User: The target is RelE, the toxin of a bacterial addiction module. What site does this 92-residue minibinder cover?

Target sequence: MKWRIDFSINAYKFIEKQNVKDKVIGELRKLILKLKGDSINVNLKKLEGEWKGYYRLRKGKIRIIFEINTGKKVLYVERVDFRGNVYK

Starting binder: DDVYVSALYELMEKSPRFYRLMEKLARKFKKVKRRLRTLEQMREYMKLTREFYIESKDKVDELVEKGASLEKIMKEVEKIHRKYLKKIRKLV

Predicted structure:
């Protein structure tokens, strides 16, 4: 069964506005290969506090905040932003 | 390499009408989000909204595969949204 990448509306808006679809999907694909047992390194961090249960991938200035549902094989992308662009 | 993006995402790209529906439905959730007061309420809200999107994407994939009309797809997504909005409103 294939893995599906799902996006919140806010993540979708950022991806389309910044034209970073290929970069975001590319990093998530690398994570899926790692989850399947490939020896691939990704910049992954488990989040705490408000984001407990979520993970962060980072590629350059791009941050991807998402959840992993292994039962349904879904990566749910909650937020995408640029590092340092959180304010204003 | 077996990775795909949901038909819902593609439909938002192709149909401004569908995109506006999804944006409207998200705004209805956001109105309730503004009333949340505890971390536990926020976590449950995020869980429910996540479940809405996953269930909606599963349904849209099914309907697109069956050749359903845009109107049918929109109606089914709205039905799922009503179910989750009811649950989300109970948080406050």
């Amino acid at each position: 069964m294939k893995w599906r990448i799902d996006f919140s509306i806010n993540a979708y808006k950022f991806i389309e506005k910044q034209n970073v679809k290929d970069k975001v999907i590319g990093e998530l694909r690398k994570l899926i290969l790692k989850l399947k047992g490939d020896s691939i390194n990704v910049n992954l961090k488990k989040l705490e506090g408000e984001w407990k249960g979520y993970y962060r991938l980072r590629k350059g200035k791009i941050r991807i905040i998402f959840e992993i549902n292994t039962g349904k094989k879904v990566l749910y992308v909650e937020r995408v932003d640029f590092r340092g662009n959180v304010y204003k | 390499d077996d990775v795909y993006v949901s038909a819902l995402y593609e439909l938002m790209e192709k149909s401004p009408r569908f995109y506006r529906l999804m944006e409207k439905l998200a705004r209805k959730f956001k109105k309730v989000k503004r009333r949340l007061r505890t971390l536990e309420q926020m976590r449950e809200y995020m869980k429910l909204t996540r479940e809405f999107y996953i269930e909606s994407k599963d349904k849209v994939d099914e309907l697109v595969e069956k050749g359903a009309s845009l109107e049918k797809i929109m109606k089914e997504v709205e039905k799922i949204h009503r179910k989750y909005l009811k649950k989300i409103r109970k948080l406050v």

Reply: It covers part of RelE's sheet, the neighboring helices and a nearby loop. A short binder strand pairs with the target strand carrying W3 and I5, while the binder's helices lie across a mix of aromatic, aliphatic and charged side chains. All structures and outcomes here are computed, not measured. Each binding change reflects how a structure prediction model rates that variant's interface.

User: The starting binder is the baseline until an edit outranks it. What does M46L do in the first round?

Reply: It ranks about the same and is not kept. In the binder's third helix, M46 rests against target W51 and Y54. The shorter, branched leucine leaves those rings and touches target E78 instead, with no clear net effect.

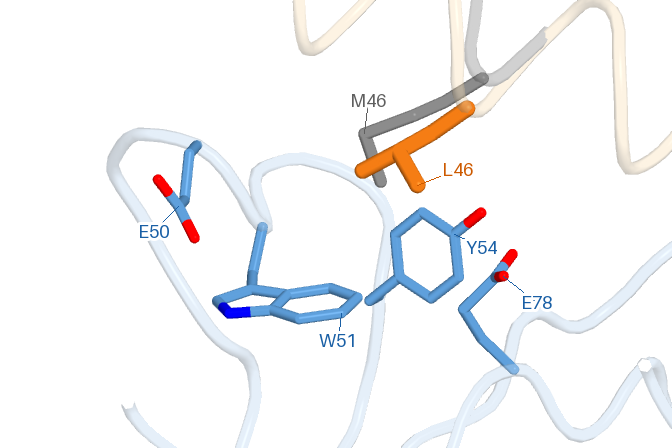
M46L is shown with target E50, W51, Y54 and E78, the old side chain in gray, the new one in orange and target residues in blue. Here and below, any dashes link polar atoms that lie close in one sampled model; the text goes by what most predictions agree on, which may be fewer bonds.

User: What about D2T, in the loop before the binder's strand?

Reply: The predicted effect is neutral, so D2 stays. Threonine trades contact with target K2 for contact with L33. Both versions make the same backbone hydrogen bond to target W3, an interaction that needs no particular side chain.

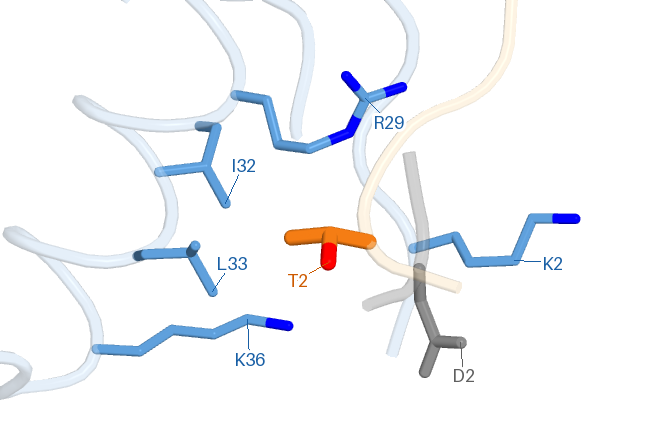
D2T is shown with target K2, R29, I32, L33 and K36.

User: And E23D, in the second helix?

Reply: The ranking holds steady, and the baseline stands. Binder E23 both lies against target K13 and forms a salt bridge with it. Aspartate, one carbon shorter, gives up the packing but keeps the charge pairing, which may be enough here.

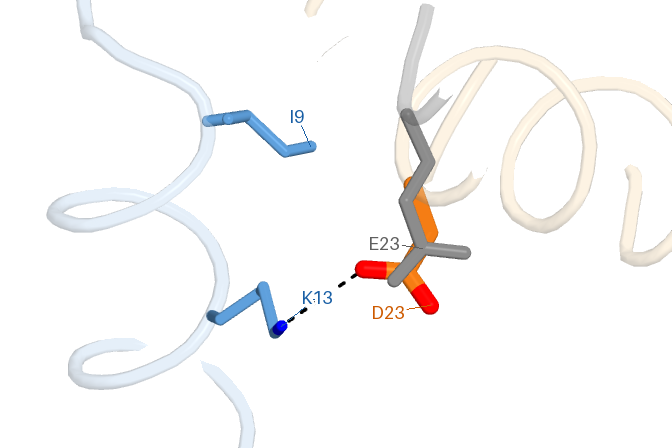
E23D appears beside target I9 and K13.

User: How does D61E fare?

Reply: It ranks level with the baseline and is set aside. D61, in the binder's third helix, forms a salt bridge with target R4, whereas glutamate finds no lasting partner. That particular bridge therefore seems dispensable, perhaps because binder D58 also pairs with R4.

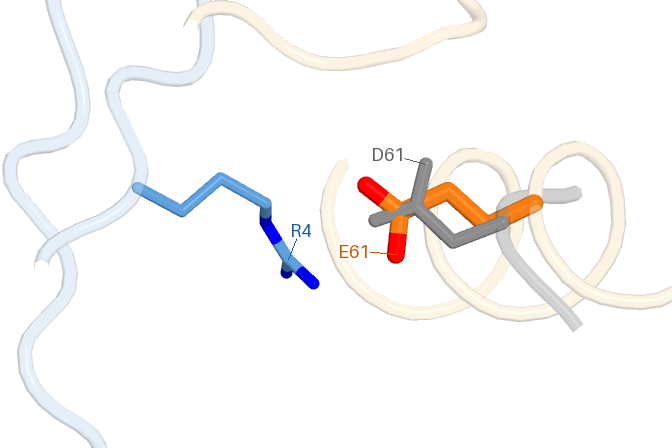
D61E is drawn with target R4.

User: What happens with D58Y?

Reply: It ranks worse, so D58 remains. The edit replaces the small third-helix acid that pairs with target R4 with a bulky, neutral ring. Losing the charge is a plausible cause, but the tyrosine cannot be placed reliably, so its contacts are unknown.

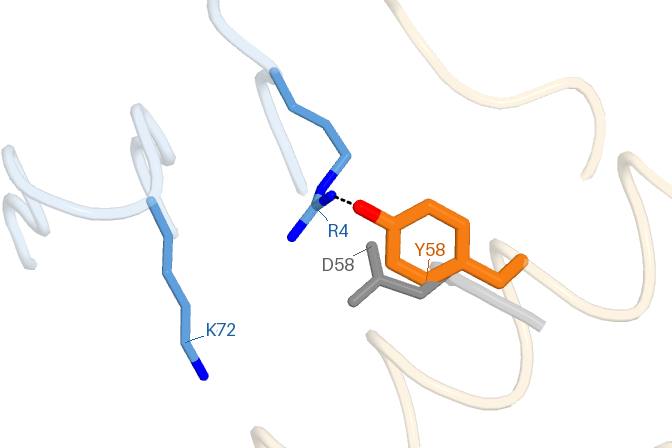
D58Y is shown with target R4 and K72.

User: And S56A, in the same helix?

Reply: Predicted binding is essentially unchanged, and the edit is not adopted. Binder S56 has no consistent contact with the target, so its hydroxyl has no obvious interface role to lose. The alanine variant's modelled pose is too uncertain to say more.

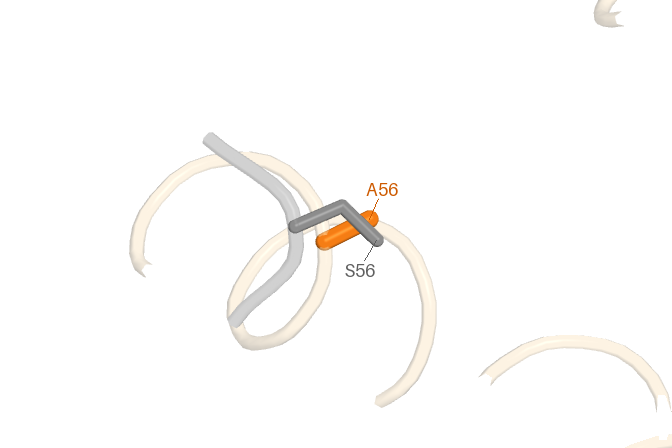
S56A is shown with no target residue close enough to draw.

User: What does E13R do in the first helix?

Reply: It is predicted to boost binding greatly, and it enters the baseline. Binder E13 lies against target Y12 and pairs with K21, but also sits near the like charge of target E16. Arginine keeps the Y12 contact, adds a backbone hydrogen bond to it, and both touches E16 and forms a salt bridge with it.

Nearby, binder E10 takes over the pairing with target K21, and binder Y9 gains contact with target I15 and E16. The likely benefit is that repulsion becomes attraction while K21 still has a partner.

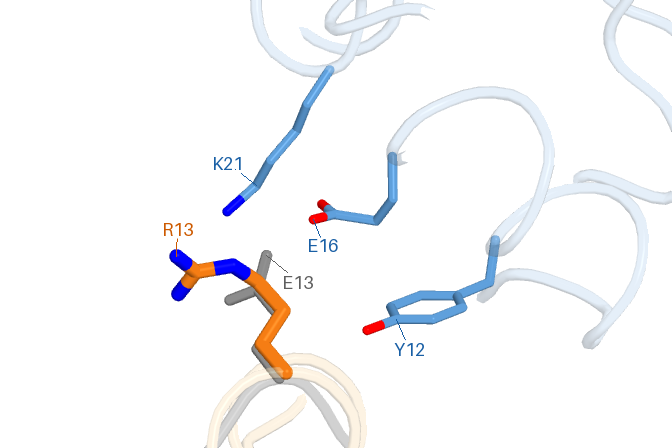
E13R appears with target Y12, E16 and K21.

User: With R13 in place, how does Y19V rank?

Reply: Far worse, and it is dropped. In the baseline, Y19 of the binder's second helix leans on target Y12, while valine only grazes Y12 and I9. A small branched side chain probably cannot span the gap that the ring fills. Farther away, binder I54 also loses its contacts with target R4 and V74, suggesting a wider disturbance.

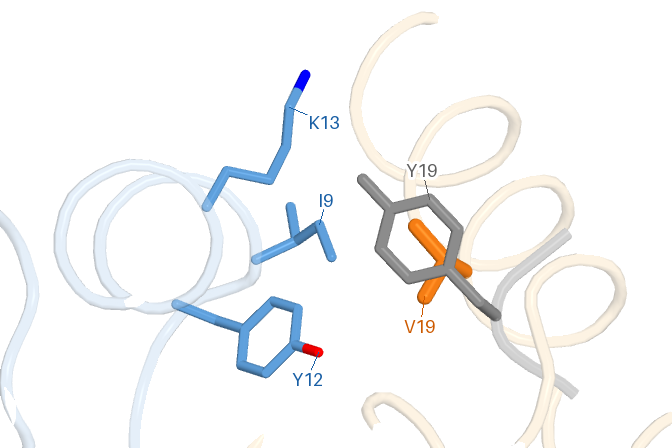
Y19V is drawn with target I9, Y12 and K13.

User: What comes of Y9F?

Reply: The predicted effect is strongly negative, so tyrosine stays. From the binder's first helix, Y9 nestles among target F7, Y12, I15, E16 and K21, and hydrogen bonds to E16. Phenylalanine lacks only the hydroxyl, which points to that bond as important. This remains an inference, since the variant has no dependable pose.

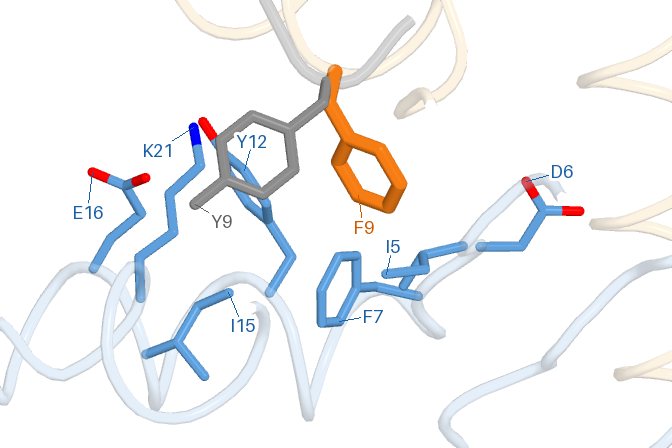
Y9F is shown among target residues including F7, Y12, I15, E16 and K21.

User: How about T49K, in the third helix?

Reply: It ranks better and is carried forward alongside E13R. Binder T49 has no stable target partner, but lysine forms a salt bridge with target E78. Its length and positive charge appear to suit an acid that threonine leaves unused. Elsewhere, binder M46 regains the contact with target Y54 that it lost with E13R, while binder V5 loses touch with target I25.

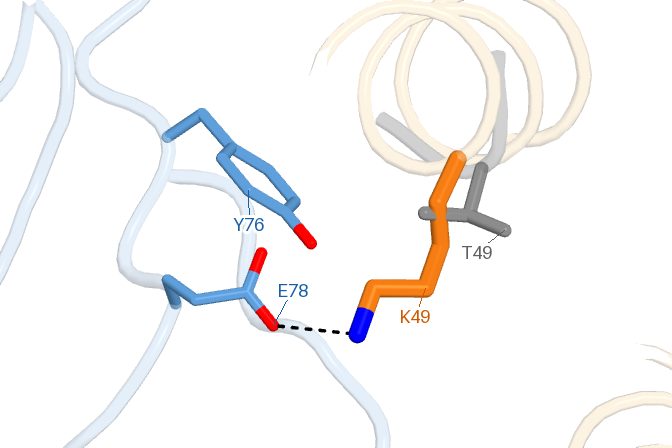
T49K appears beside target Y76 and E78.

User: What does D58E do on that baseline?

Reply: It is predicted to diminish binding sharply and is not kept. Here binder D58 forms salt bridges with both target R4 and K72, and glutamate retains only the one to K72. Binder Y9 and R13 also stop packing against target E16. Since the charge is unchanged, the shorter acid probably fits the geometry better. Together with D58Y, this suggests that size matters here, and perhaps charge too.

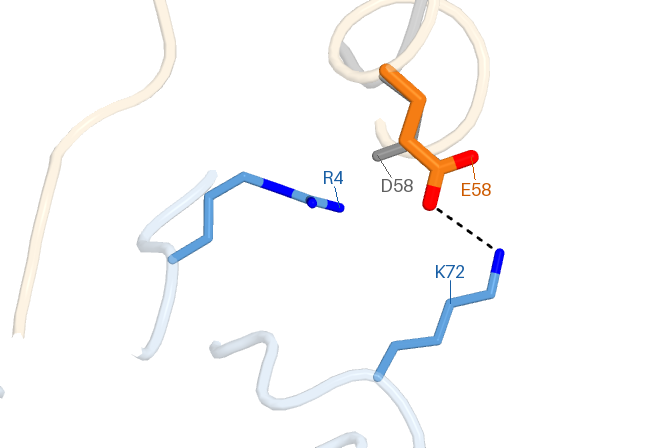
D58E is drawn with target R4 and K72.

User: And the round with Y9M?

Reply: That variant ranks far worse, leaving the baseline as it is. Methionine is hydrophobic and flexible, but has neither the ring that binder Y9 sets against target F7 and Y12 nor the hydroxyl it offers to E16. Its own placement is unresolved. Both replacements tried here remove the hydroxyl, so the ring's separate contribution is unclear.

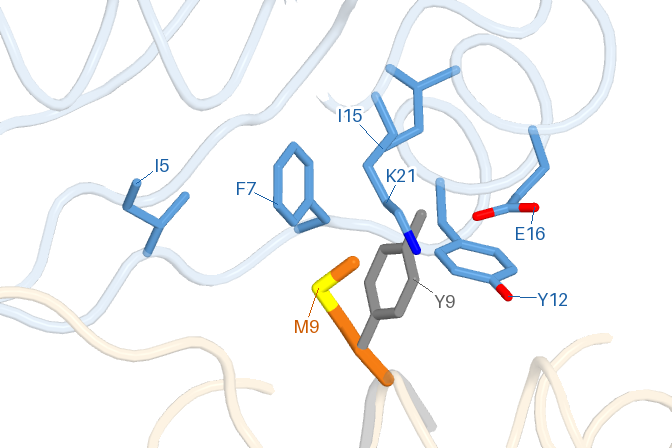
Y9M is shown with target I5, F7, Y12, I15, E16 and K21.

User: What is the result of K57A?

Reply: The predicted effect is large and positive, so A57 joins the baseline. K57, in the binder's third helix, lies against target D6 and hydrogen bonds to the backbone of target F7. Alanine merely brushes target R4 and D6.

The gains appear around the binder's strand: S6 adds a backbone hydrogen bond with target I5 and contact with R4, and binder V5 meets target I25 again. Removing the long lysine may let the strand settle more fully against the target, outweighing the lysine's own contacts and the loss of one between binder Y9 and target I15.

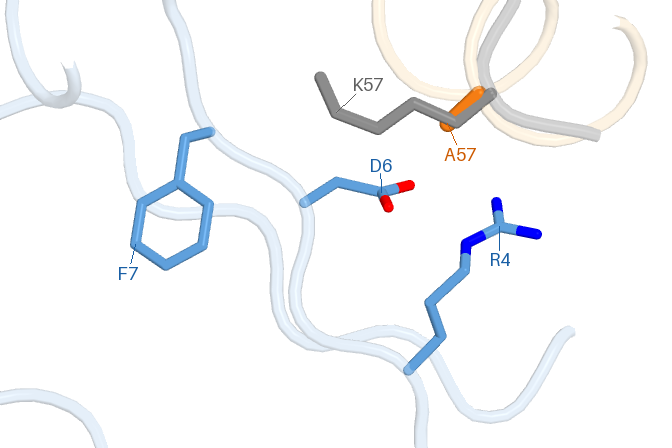
K57A appears with target R4, D6 and F7.

User: How does M12L compare with that baseline?

Reply: It ranks about equally, and M12 is retained. At this position in the binder's first helix, either residue rests on target Y12 and makes a backbone hydrogen bond to it. The two similarly sized hydrophobic side chains seem interchangeable.

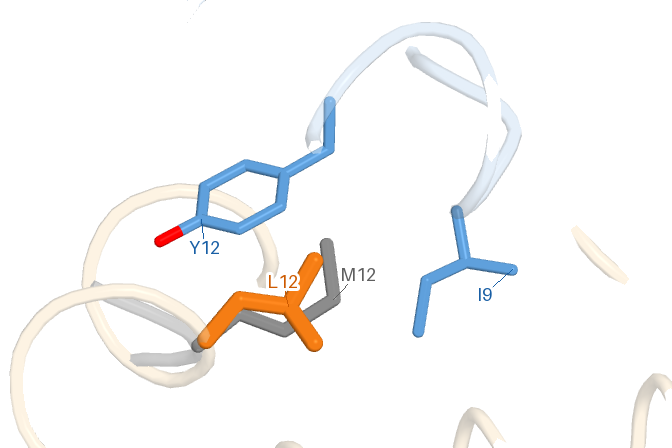
M12L is drawn with target I9 and Y12.

User: What about V3I, in the binder's strand?

Reply: It makes no appreciable difference to predicted binding, so V3 stays. Valine sits against target I5, R29 and I32. Isoleucine keeps these and also reaches I25, but valine apparently covers this patch well enough already.

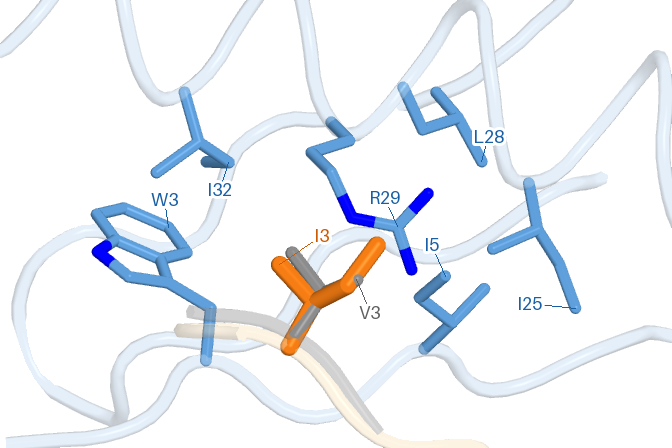
V3I is shown among target W3, I5, I25, L28, R29 and I32.

User: And E10Y, in the first helix?

Reply: The predicted effect is neutral, and the baseline keeps E10. Its salt bridge to target K21 gives way to a hydrogen bond and packing between the tyrosine and that lysine. Binder S6 also gains a hydrogen bond to target D6, and binder R13 a salt bridge to target E16. These may simply offset the lost charge pair.

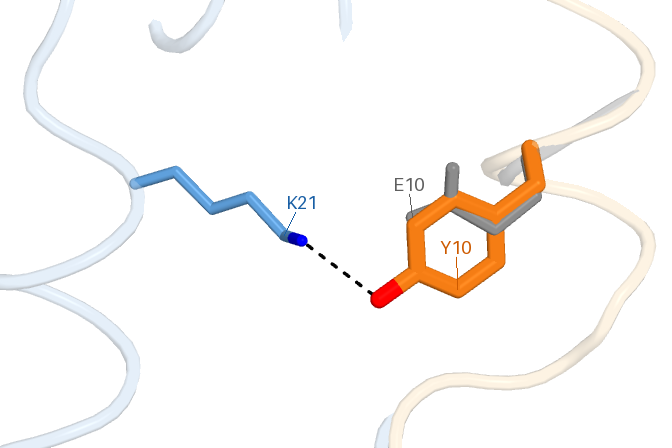
E10Y appears beside target K21.

User: Which design ranks best overall?

Reply: The one carrying E13R, T49K and K57A. It ranks far better than the start, and its interface is predicted with confidence.

Its sequence is: DDVYVSALYELMRKSPRFYRLMEKLARKFKKVKRRLRTLEQMREYMKLKREFYIESADKVDELVEKGASLEKIMKEVEKIHRKYLKKIRKLV

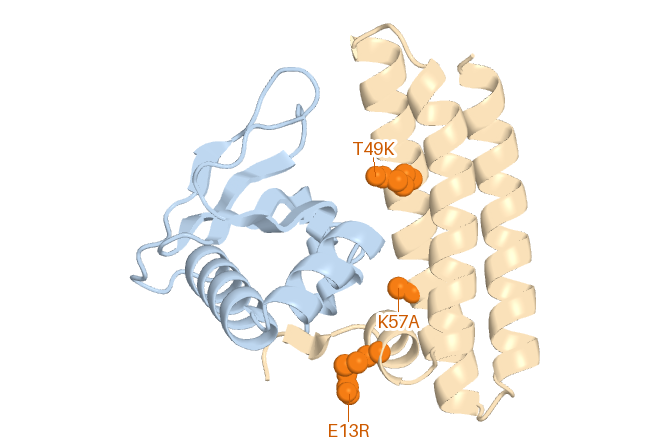
The whole complex is shown with the target in pale blue, the binder in pale orange and the side chains from E13R, T49K and K57A as orange spheres.

User: What does this target want from a binder?

Reply: The predictions favor a binder strand paired with target W3 and I5, with aliphatic side chains at binder positions 3 and 5. They also favor alanine over lysine at binder position 57, probably to leave room for that pairing.

Around target Y12 and E16, they favor tyrosine at binder positions 9 and 19 and arginine at 13. In the best design, that arginine touches both target residues, though its salt bridge to E16 does not persist in every model. Along the binder's third helix, the preference is for complementary charges: lysine at 49 for target E78, and aspartate at 58 for target R4 and K72. Binder R50, Y53 and I54 also gather around target Y76, but no edit tests them.

The edits to avoid are those that remove the hydroxyl at binder position 9, shrink the ring at 19 to valine, or put a larger residue at 58, even an acidic one. Binder positions 2, 3, 10, 12, 23, 46, 56 and 61 each tolerate the one alternative tried, with no predicted gain.